# Fitting a nanobody to a Fis-like protein from Moraxella

The target, a putative Fis-like DNA-binding protein from Moraxella (possibly one domain of it): MMTPTPPIQETTPLHDEVKKAVESYLMHLNGENTTSMYEIFLHEFEKPLLVAVMKHTRNNQSKAAQMLGLNRGTLRTKLKTHGLL

The starting binder, a nanobody: QVQLQESGGGLVQAGGSLRLSCAASGRTTSIKFMGWYRQAPGKEREFVATIGFFGTTNYADSVKGRFTISRDNAKNTVYLQMNSLKPEDTAVYYCAAGRTPPEGTPVYDLSNVAYWGQGTQVTVSS

Co-folded model of the target and the binder:
Amino acid sequence: MMTPTPPIQETTPLHDEVKKAVESYLMHLNGENTTSMYEIFLHEFEKPLLVAVMKHTRNNQSKAAQMLGLNRGTLRTKLKTHGLL
Amino acid sequence: QVQLQESGGGLVQAGGSLRLSCAASGRTTSIKFMGWYRQAPGKEREFVATIGFFGTTNYADSVKGRFTISRDNAKNTVYLQMNSLKPEDTAVYYCAAGRTPPEGTPVYDLSNVAYWGQGTQVTVSS
Repeated sequence: MMTPTPPIQETTPLHDEVKKAVESYLMHLNGENTTSMYEIFLHEFEKPLLVAVMKHTRNNQSKAAQMLGLNRGTLRTKLKTHGLL
Repeated sequence: QVQLQESGGGLVQAGGSLRLSCAASGRTTSIKFMGWYRQAPGKEREFVATIGFFGTTNYADSVKGRFTISRDNAKNTVYLQMNSLKPEDTAVYYCAAGRTPPEGTPVYDLSNVAYWGQGTQVTVSS
């Protein structure tokens, strides 16, 4: 009486979590249309990225902008939007 | 087009806890965030906490670590768990729902609020 042990995925890939979040949002719409979905997703998902990079650079905006591939003005605008500046 | 109904306010001793609820109804599909603002007598309305559909939160510095905002998307309801309450937390608490902010304006800025509830009184006695 032997059954092989199947491989087990021990982590949930980020893309699966994003898919779940998007599907939940679409169910919340209950068939209604939206024109702002892209912006809503980007604003909510970018905050943890900004928090992590700013912590890494000890709030050095120039270094954070370089790491993120953004110009400094763009980074400052995003930080203000998220209440991090 | 959106109606917000708060509940859960009241009188509590300092160090105590309260949980506020806010149910949203109507056309809620364009709402970017929901949250709580408060206004003490003689003061301007101030930001307390916000939460987006996907759970991204913001807190005022004065409440960080004591207050927790959460939401139940199926019920279109947000909650504010208020622990370790202080007399300074005494205010009328307003549920709010807001639209997409202009770039460079904080999500929680008052100019981004599109709908207000009628408010619920929280009184913290010493």

The site is mostly helical. The binder's CDR1 loop lies by target L29, E32 and I40. CDR2 sets two phenylalanines against the surface around target Y25 and hydrogen bonds to target E44 and K47, while CDR3 reaches across to target T81. Numbering is sequential along each chain, with no antibody scheme applied.

All structures here are modeled, so read every effect on binding as a prediction rather than a measurement. Each step mutates the running best and is compared with it.

## CDR3 and the central helix

What happens when the binder takes T100Y and N112L together? Computed binding goes up, and this becomes the running best. In CDR3, T100 rests against target E39, whereas Y100 lies along target I40, H43 and E44 and hydrogen bonds to E44. Binder E103 also gains a salt bridge to target K78, though binder K32 loses some contacts.

A ring tipped with a hydroxyl seems well suited to this partly greasy, partly charged patch. Position 112 has no steady target contact either way, but the step cannot separate the two mutations.

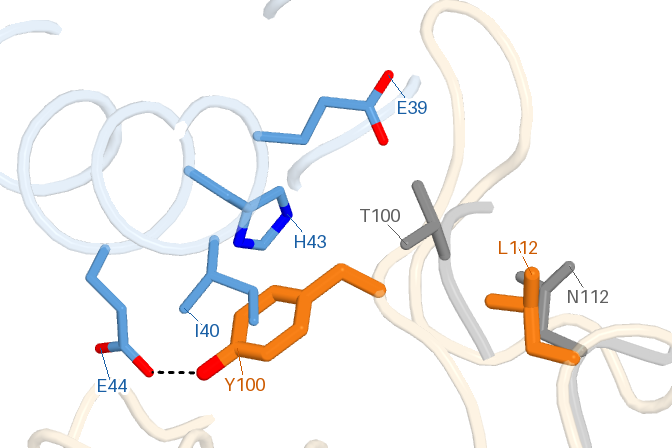
T100Y and N112L, with old side chains in gray, new ones in orange and target E39, I40, H43 and E44 in blue. Here and below, any dashes link polar atoms that lie close in one sampled model; the text counts only contacts that most of the models share.

## CDR2 around E44 and K47

How does N58W in CDR2 fare alongside P106Q in CDR3? Computed binding holds about level, and the running best stays. W58 trades a hydrogen bond to target K47 for packing against K47 and H82 and a hydrogen bond to H82. Q106 only grazes target K80, where the proline sits snugly. Gains and losses may cancel, or neither may matter much.

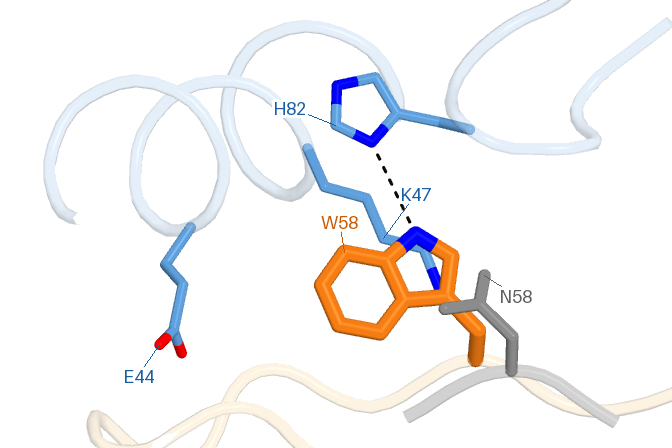
N58W beside target E44, K47 and H82.

What about G52K with P106L? Computed binding goes down sharply, and both are dropped. The variant cannot be placed reliably on the target, so there are no new contacts to read. Binder G52 lies at the edge of target E44. Lysine would complement that charge, but it may not fit where glycine does, and replacing P106 could also contribute.

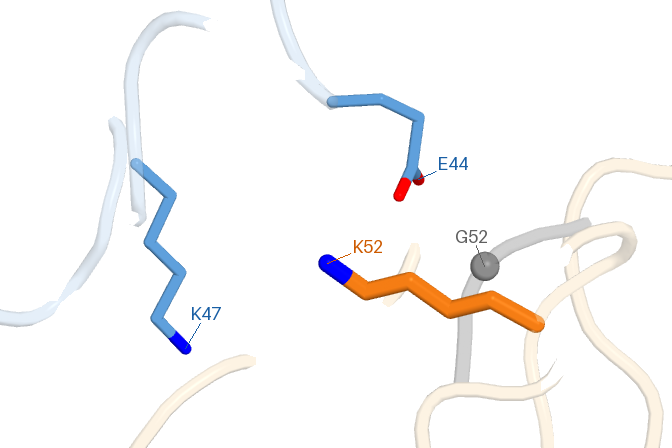
G52K with target E44 and K47.

What do F54R and T56A do within CDR2? The pair is predicted to be very harmful and is not kept. In the running best, F54 nestles against target A21, Y25, F41 and E44, while T56 hydrogen bonds to E44. The variant has no dependable pose, but putting a charge into a largely hydrophobic patch while removing a bonding hydroxyl is a plausible cause.

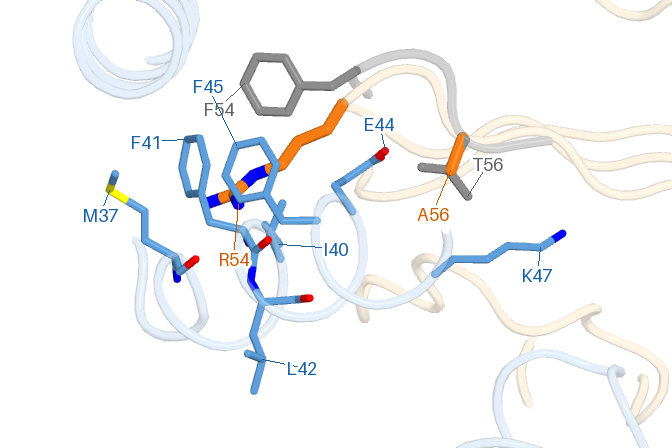
F54R and T56A laid onto the earlier pose, near target F41, E44, F45 and K47.

## The CDR1 and CDR3 flanks

Does K32A in CDR1 change anything? It is predicted to be harmless but brings no clear gain, so K32 stays. The lysine's hydrogen bond to target S36 disappears, while alanine still touches target I40. The long, charged side chain appears dispensable.

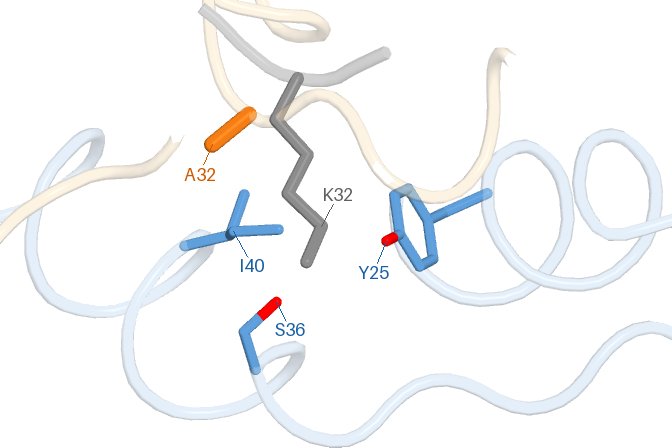
K32A near target Y25, S36 and I40.

And T105G in CDR3? Computed binding goes down, so the threonine remains. T105 only brushes target T81, and G105 only brushes target K80, which explains little. Elsewhere in the loop, Y100 loses its packing against target E44 and P101 against target H43, suggesting that a flexible glycine loosens CDR3.

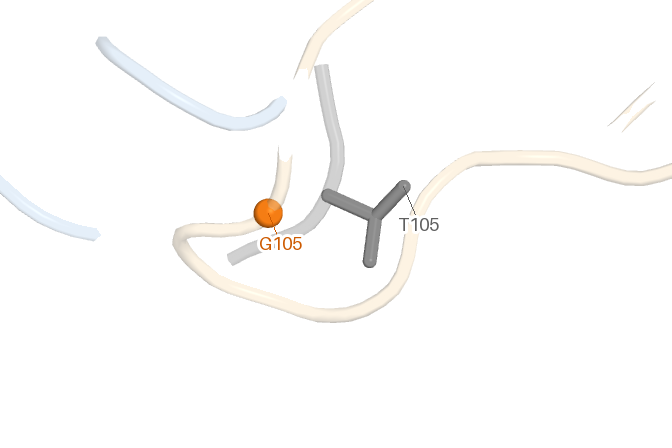
T105G, with no target residue close enough to be drawn.

What comes of pairing T29Y with F33L in CDR1? The combination is predicted to be helpful, and both join the running best. Y29 keeps the threonine's contact with target L29 and E32, loses the hydrogen bond to E32, and bonds through its backbone to target H28. L33 gives up the contact that F33 makes with target H43. The loop may simply sit better this way, though neither mutation can be credited alone.

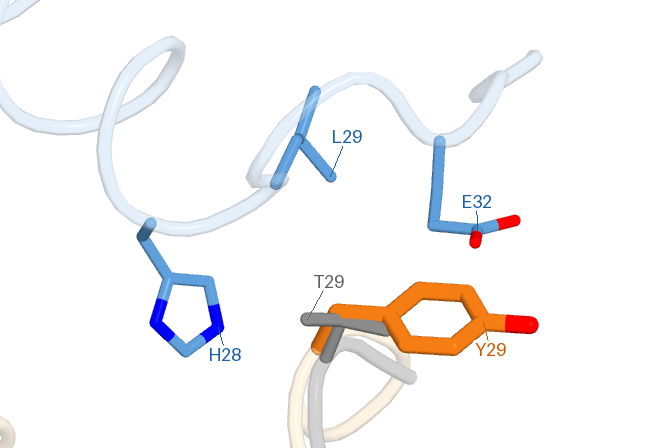
T29Y beside target H28, L29 and E32.

How does the binder respond to T57E in CDR2 plus P106Q? The result is a drop in computed binding, and neither is retained. Position 57 keeps its backbone hydrogen bond to target K47, but the glutamate adds no salt bridge. Q106 again loosens the contact with target K80. Since P106Q is also part of an earlier harmless pair, T57E may be the cost, unless N58W was compensating there.

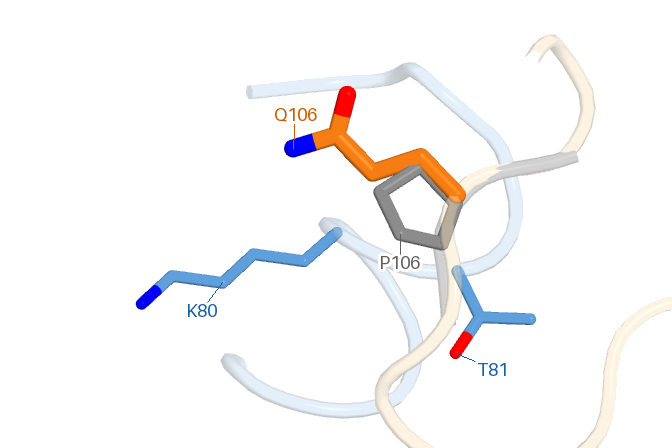
P106Q next to target K80 and T81.

## The surface from Y25 to H43 and E44

What follows from G52D and F53S in CDR2? Computed binding goes far down, leaving the running best unchanged. No trustworthy pose emerges. Serine probably cannot cover target Y25 and H28 as F53 does, and aspartate would bring both bulk and negative charge close to target E44.

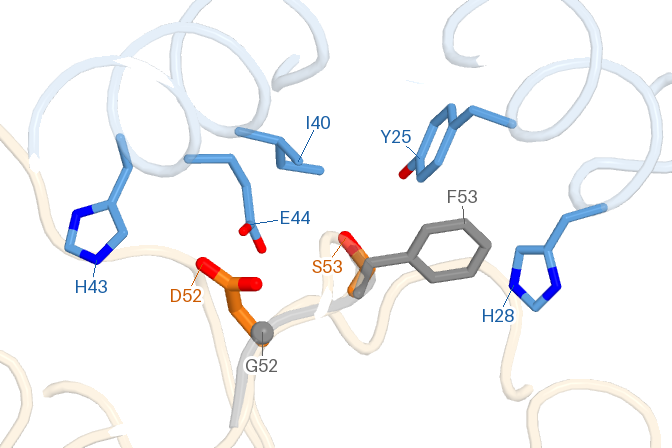
G52D and F53S laid onto the earlier pose, with target Y25, H28, I40, H43 and E44.

Where do T56H and P101Y lead? They are predicted to be strongly harmful and are set aside. Beforehand, binder T56 hydrogen bonds to target E44 and leans on K47, while binder P101 fits against target H43 and T81. The variant's placement is uncertain, so crowding by the two larger rings is only a guess.

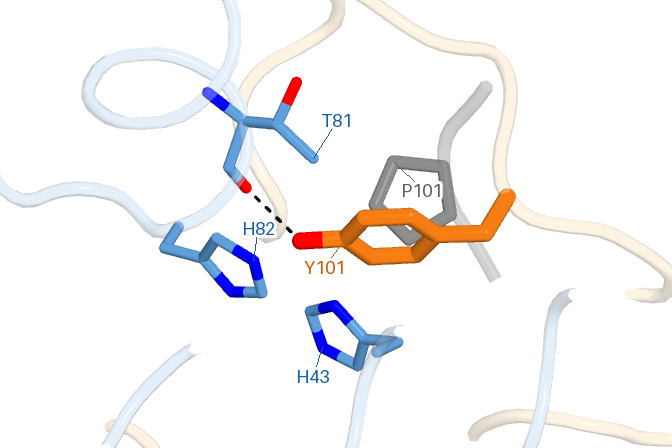
P101Y with target H43, T81 and H82.

What if K32N accompanies P106T? Computed binding falls steeply, and the pair is discarded. N32 still touches target I40 but hydrogen bonds to target Y25 instead of S36, and binder F54 loses its packing against Y25. T106 merely skims target K80, T81 and G83. Given the harmless K32A, losing lysine is an unlikely explanation; a disturbance around Y25 or the missing proline fits better.

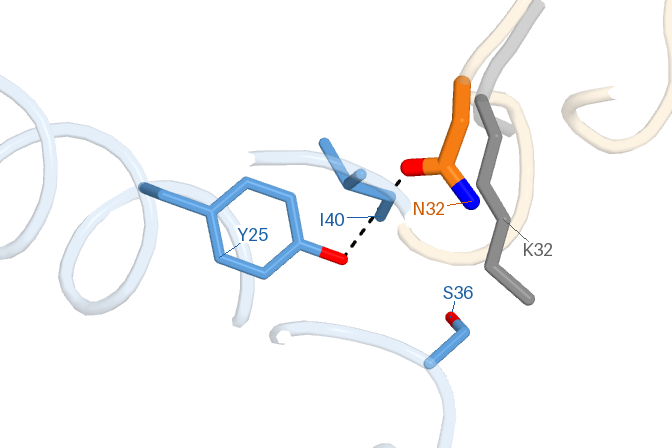
K32N among target Y25, S36 and I40.

How do F54Y and P101A play out? A large loss in computed binding rules them out. The variant has no reliable pose to inspect. Tyrosine may push a hydroxyl into the hydrophobic patch at target A21, Y25 and F41, while alanine may cost CDR3 both stiffness and its fit against target H43 and T81.

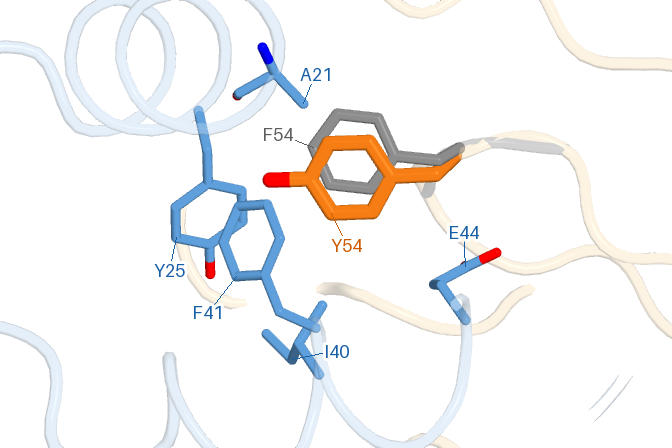
F54Y laid onto the earlier pose, with target A21, Y25, I40, F41 and E44.

What is the effect of F53I with N58Q? These CDR2 mutations are predicted to be harmless, without displacing the running best. I53 keeps the contact with target Y25 and the backbone bond to E44, and touches target I40 in place of H28. Q58 preserves the hydrogen bond to target K47 and adds one to the backbone of G83. Position 53 apparently can manage with a hydrophobic side chain that is not aromatic.

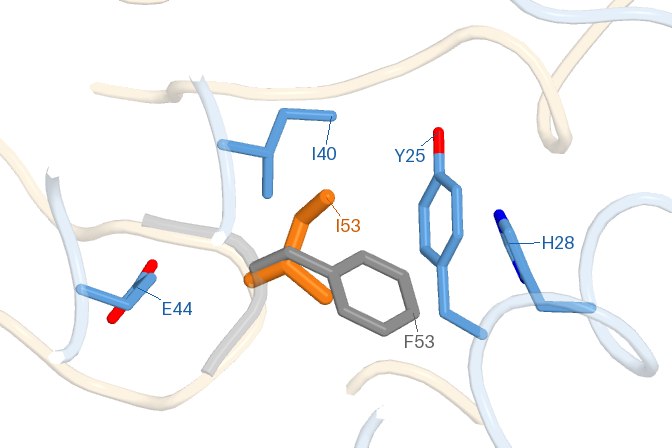
F53I beside target Y25, H28, I40 and E44.

What about T56R together with Y100M? Computed binding goes down a long way, and neither is adopted. Both original residues hydrogen bond to target E44, one from CDR2 and one from CDR3. With no credible pose, the reason is conjecture: arginine may be too long for the threonine's place despite its favorable charge, and methionine lacks tyrosine's hydroxyl.

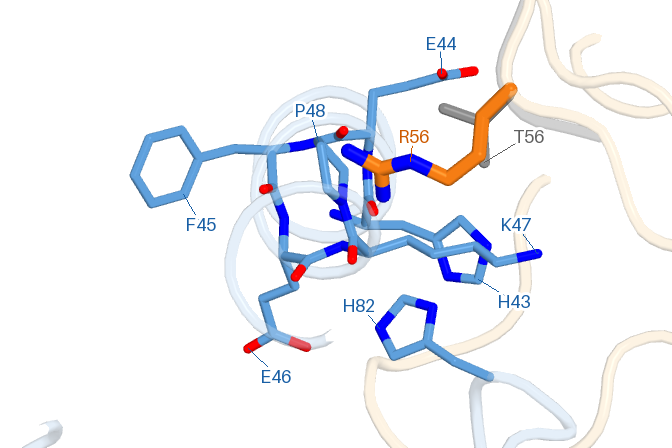
T56R laid onto the earlier pose, near target H43, E44, K47 and H82.

How does F53N fare with T57E? This pair is predicted to be harmful, so the running best stands. The backbone bonds to target E44 and K47 survive, but N53 no longer lies against target Y25 and H28. That fits a preference for hydrophobic bulk at 53. However, T57E has now appeared in two unfavorable pairs and could account for the drop too.

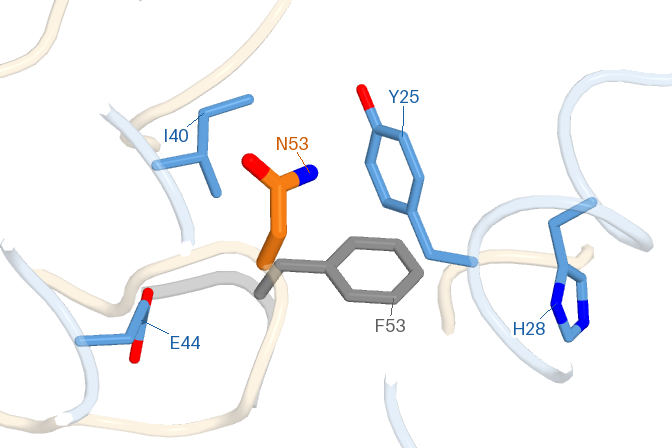
F53N with target Y25, H28, I40 and E44.

## CDR1 near Y25 and CDR3 near H43

What does I31N do on its own? Computed binding goes up, making this the running best. I31 scarcely reaches target H28, and N31 sits just as lightly by target Y25 and I40, but its neighbors shift. Binder T28 gains a backbone hydrogen bond to target E32, binder Y29 settles against target H28, and binder S30 against target Y25.

In exchange, Y29 lets go of target E32, and binder K32 of target S36 and I40. The benefit probably comes from reseating CDR1 more than from any contact of the asparagine itself.

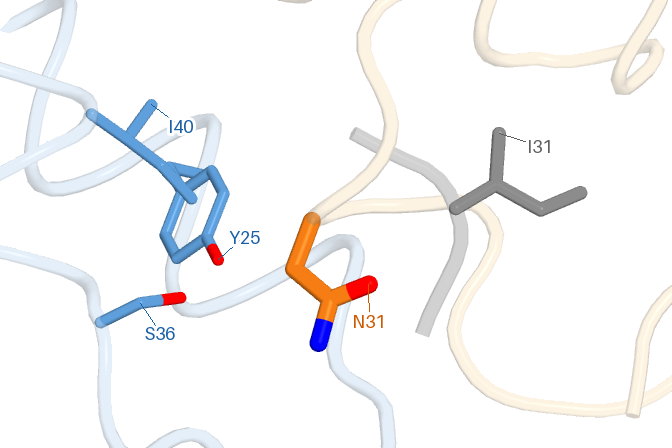
I31N with the old binder laid onto the new pose, near target Y25, S36 and I40.

What happens with two new charges, S30D and Y100R? They are predicted to be very harmful and are left behind. D30 loses the serine's close fit to target Y25 and its hydrogen bond to H28. R100 forms a salt bridge with target E39 and still touches H43, but abandons I40 and E44. The new ion pair apparently cannot make up for what the two positions lose.

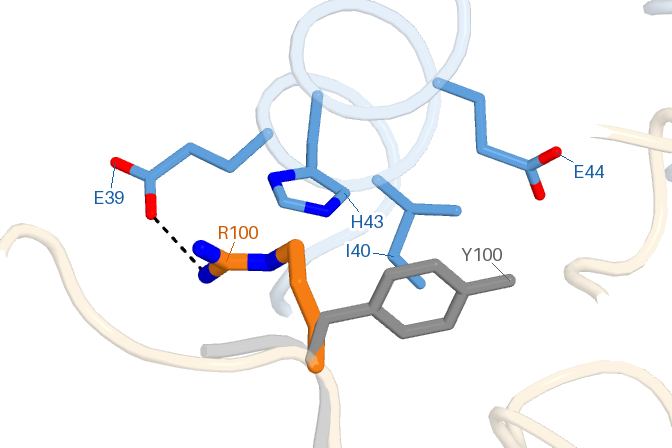
Y100R beside target E39, I40, H43 and E44.

And P101Y by itself? Computed binding goes down heavily, so the proline stays. P101 presses against target H43 and T81, whereas the larger tyrosine makes only glancing contact with them and with E39. Proline's compact ring and restricted backbone likely shape CDR3 for this spot. This mutation alone could also explain the earlier result with T56H, leaving that histidine's effect unknown.

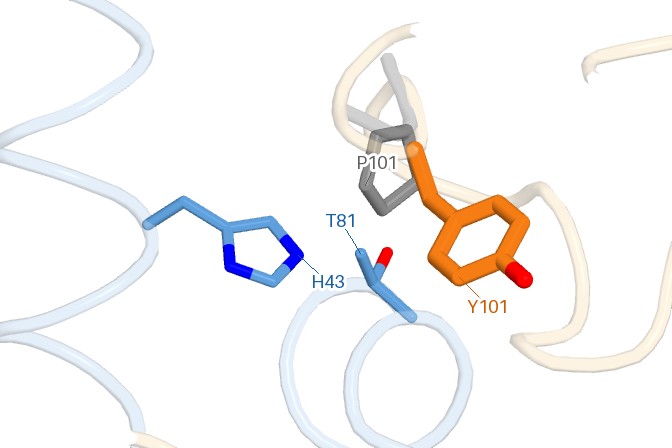
P101Y next to target H43 and T81.

## The whole interface

The best design overall carries T29Y, I31N, F33L, T100Y and N112L. Its predicted binding is far better than that of the start, and its modeled interface is moderately confident.

Its sequence: QVQLQESGGGLVQAGGSLRLSCAASGRTYSNKLMGWYRQAPGKEREFVATIGFFGTTNYADSVKGRFTISRDNAKNTVYLQMNSLKPEDTAVYYCAAGRYPPEGTPVYDLSLVAYWGQGTQVTVSS

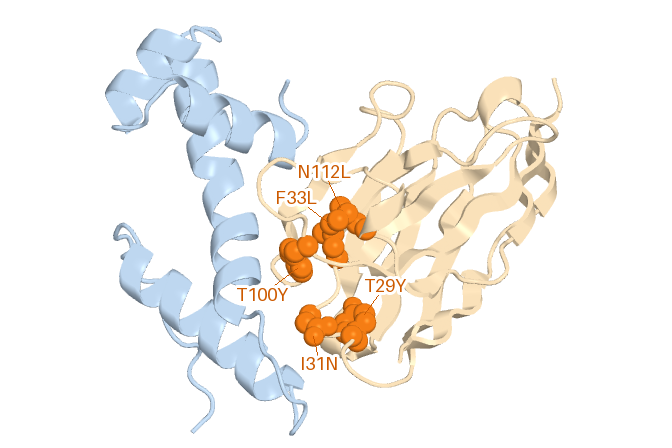
The final complex, with the target in pale blue, the binder in pale orange and side chains that differ from the start as orange spheres.

The predictions favor a binder that surrounds target E44 with hydrogen bonds and covers the hydrophobic surface beside it. In CDR2, that means backbone bonds from positions 53 to 56, with glycine at 52, a hydrophobic residue at 53, phenylalanine at 54 and threonine at 56. Position 58, by target K47, appears more tolerant. These preferences come from paired mutations, so each is tentative.

In CDR3, the models favor tyrosine at 100 against target I40, H43 and E44, and proline at 101 against target H43 and T81. Single mutations support keeping P101 and T105, while the case for P106 rests on pairs. In CDR1, they favor asparagine over isoleucine at 31, along with the Y29 and L33 pair, in a loop that lies against target Y25 and H28.

The predictions argue against bulk or charge at binder positions 52 and 56, more polar side chains at 53 and 54, glutamate at 57, and changes likely to loosen CDR3. Placing a positive charge near the target's glutamates brings no predicted gain in any pair tried, so close fit and loop shape look like better guides here than charge matching.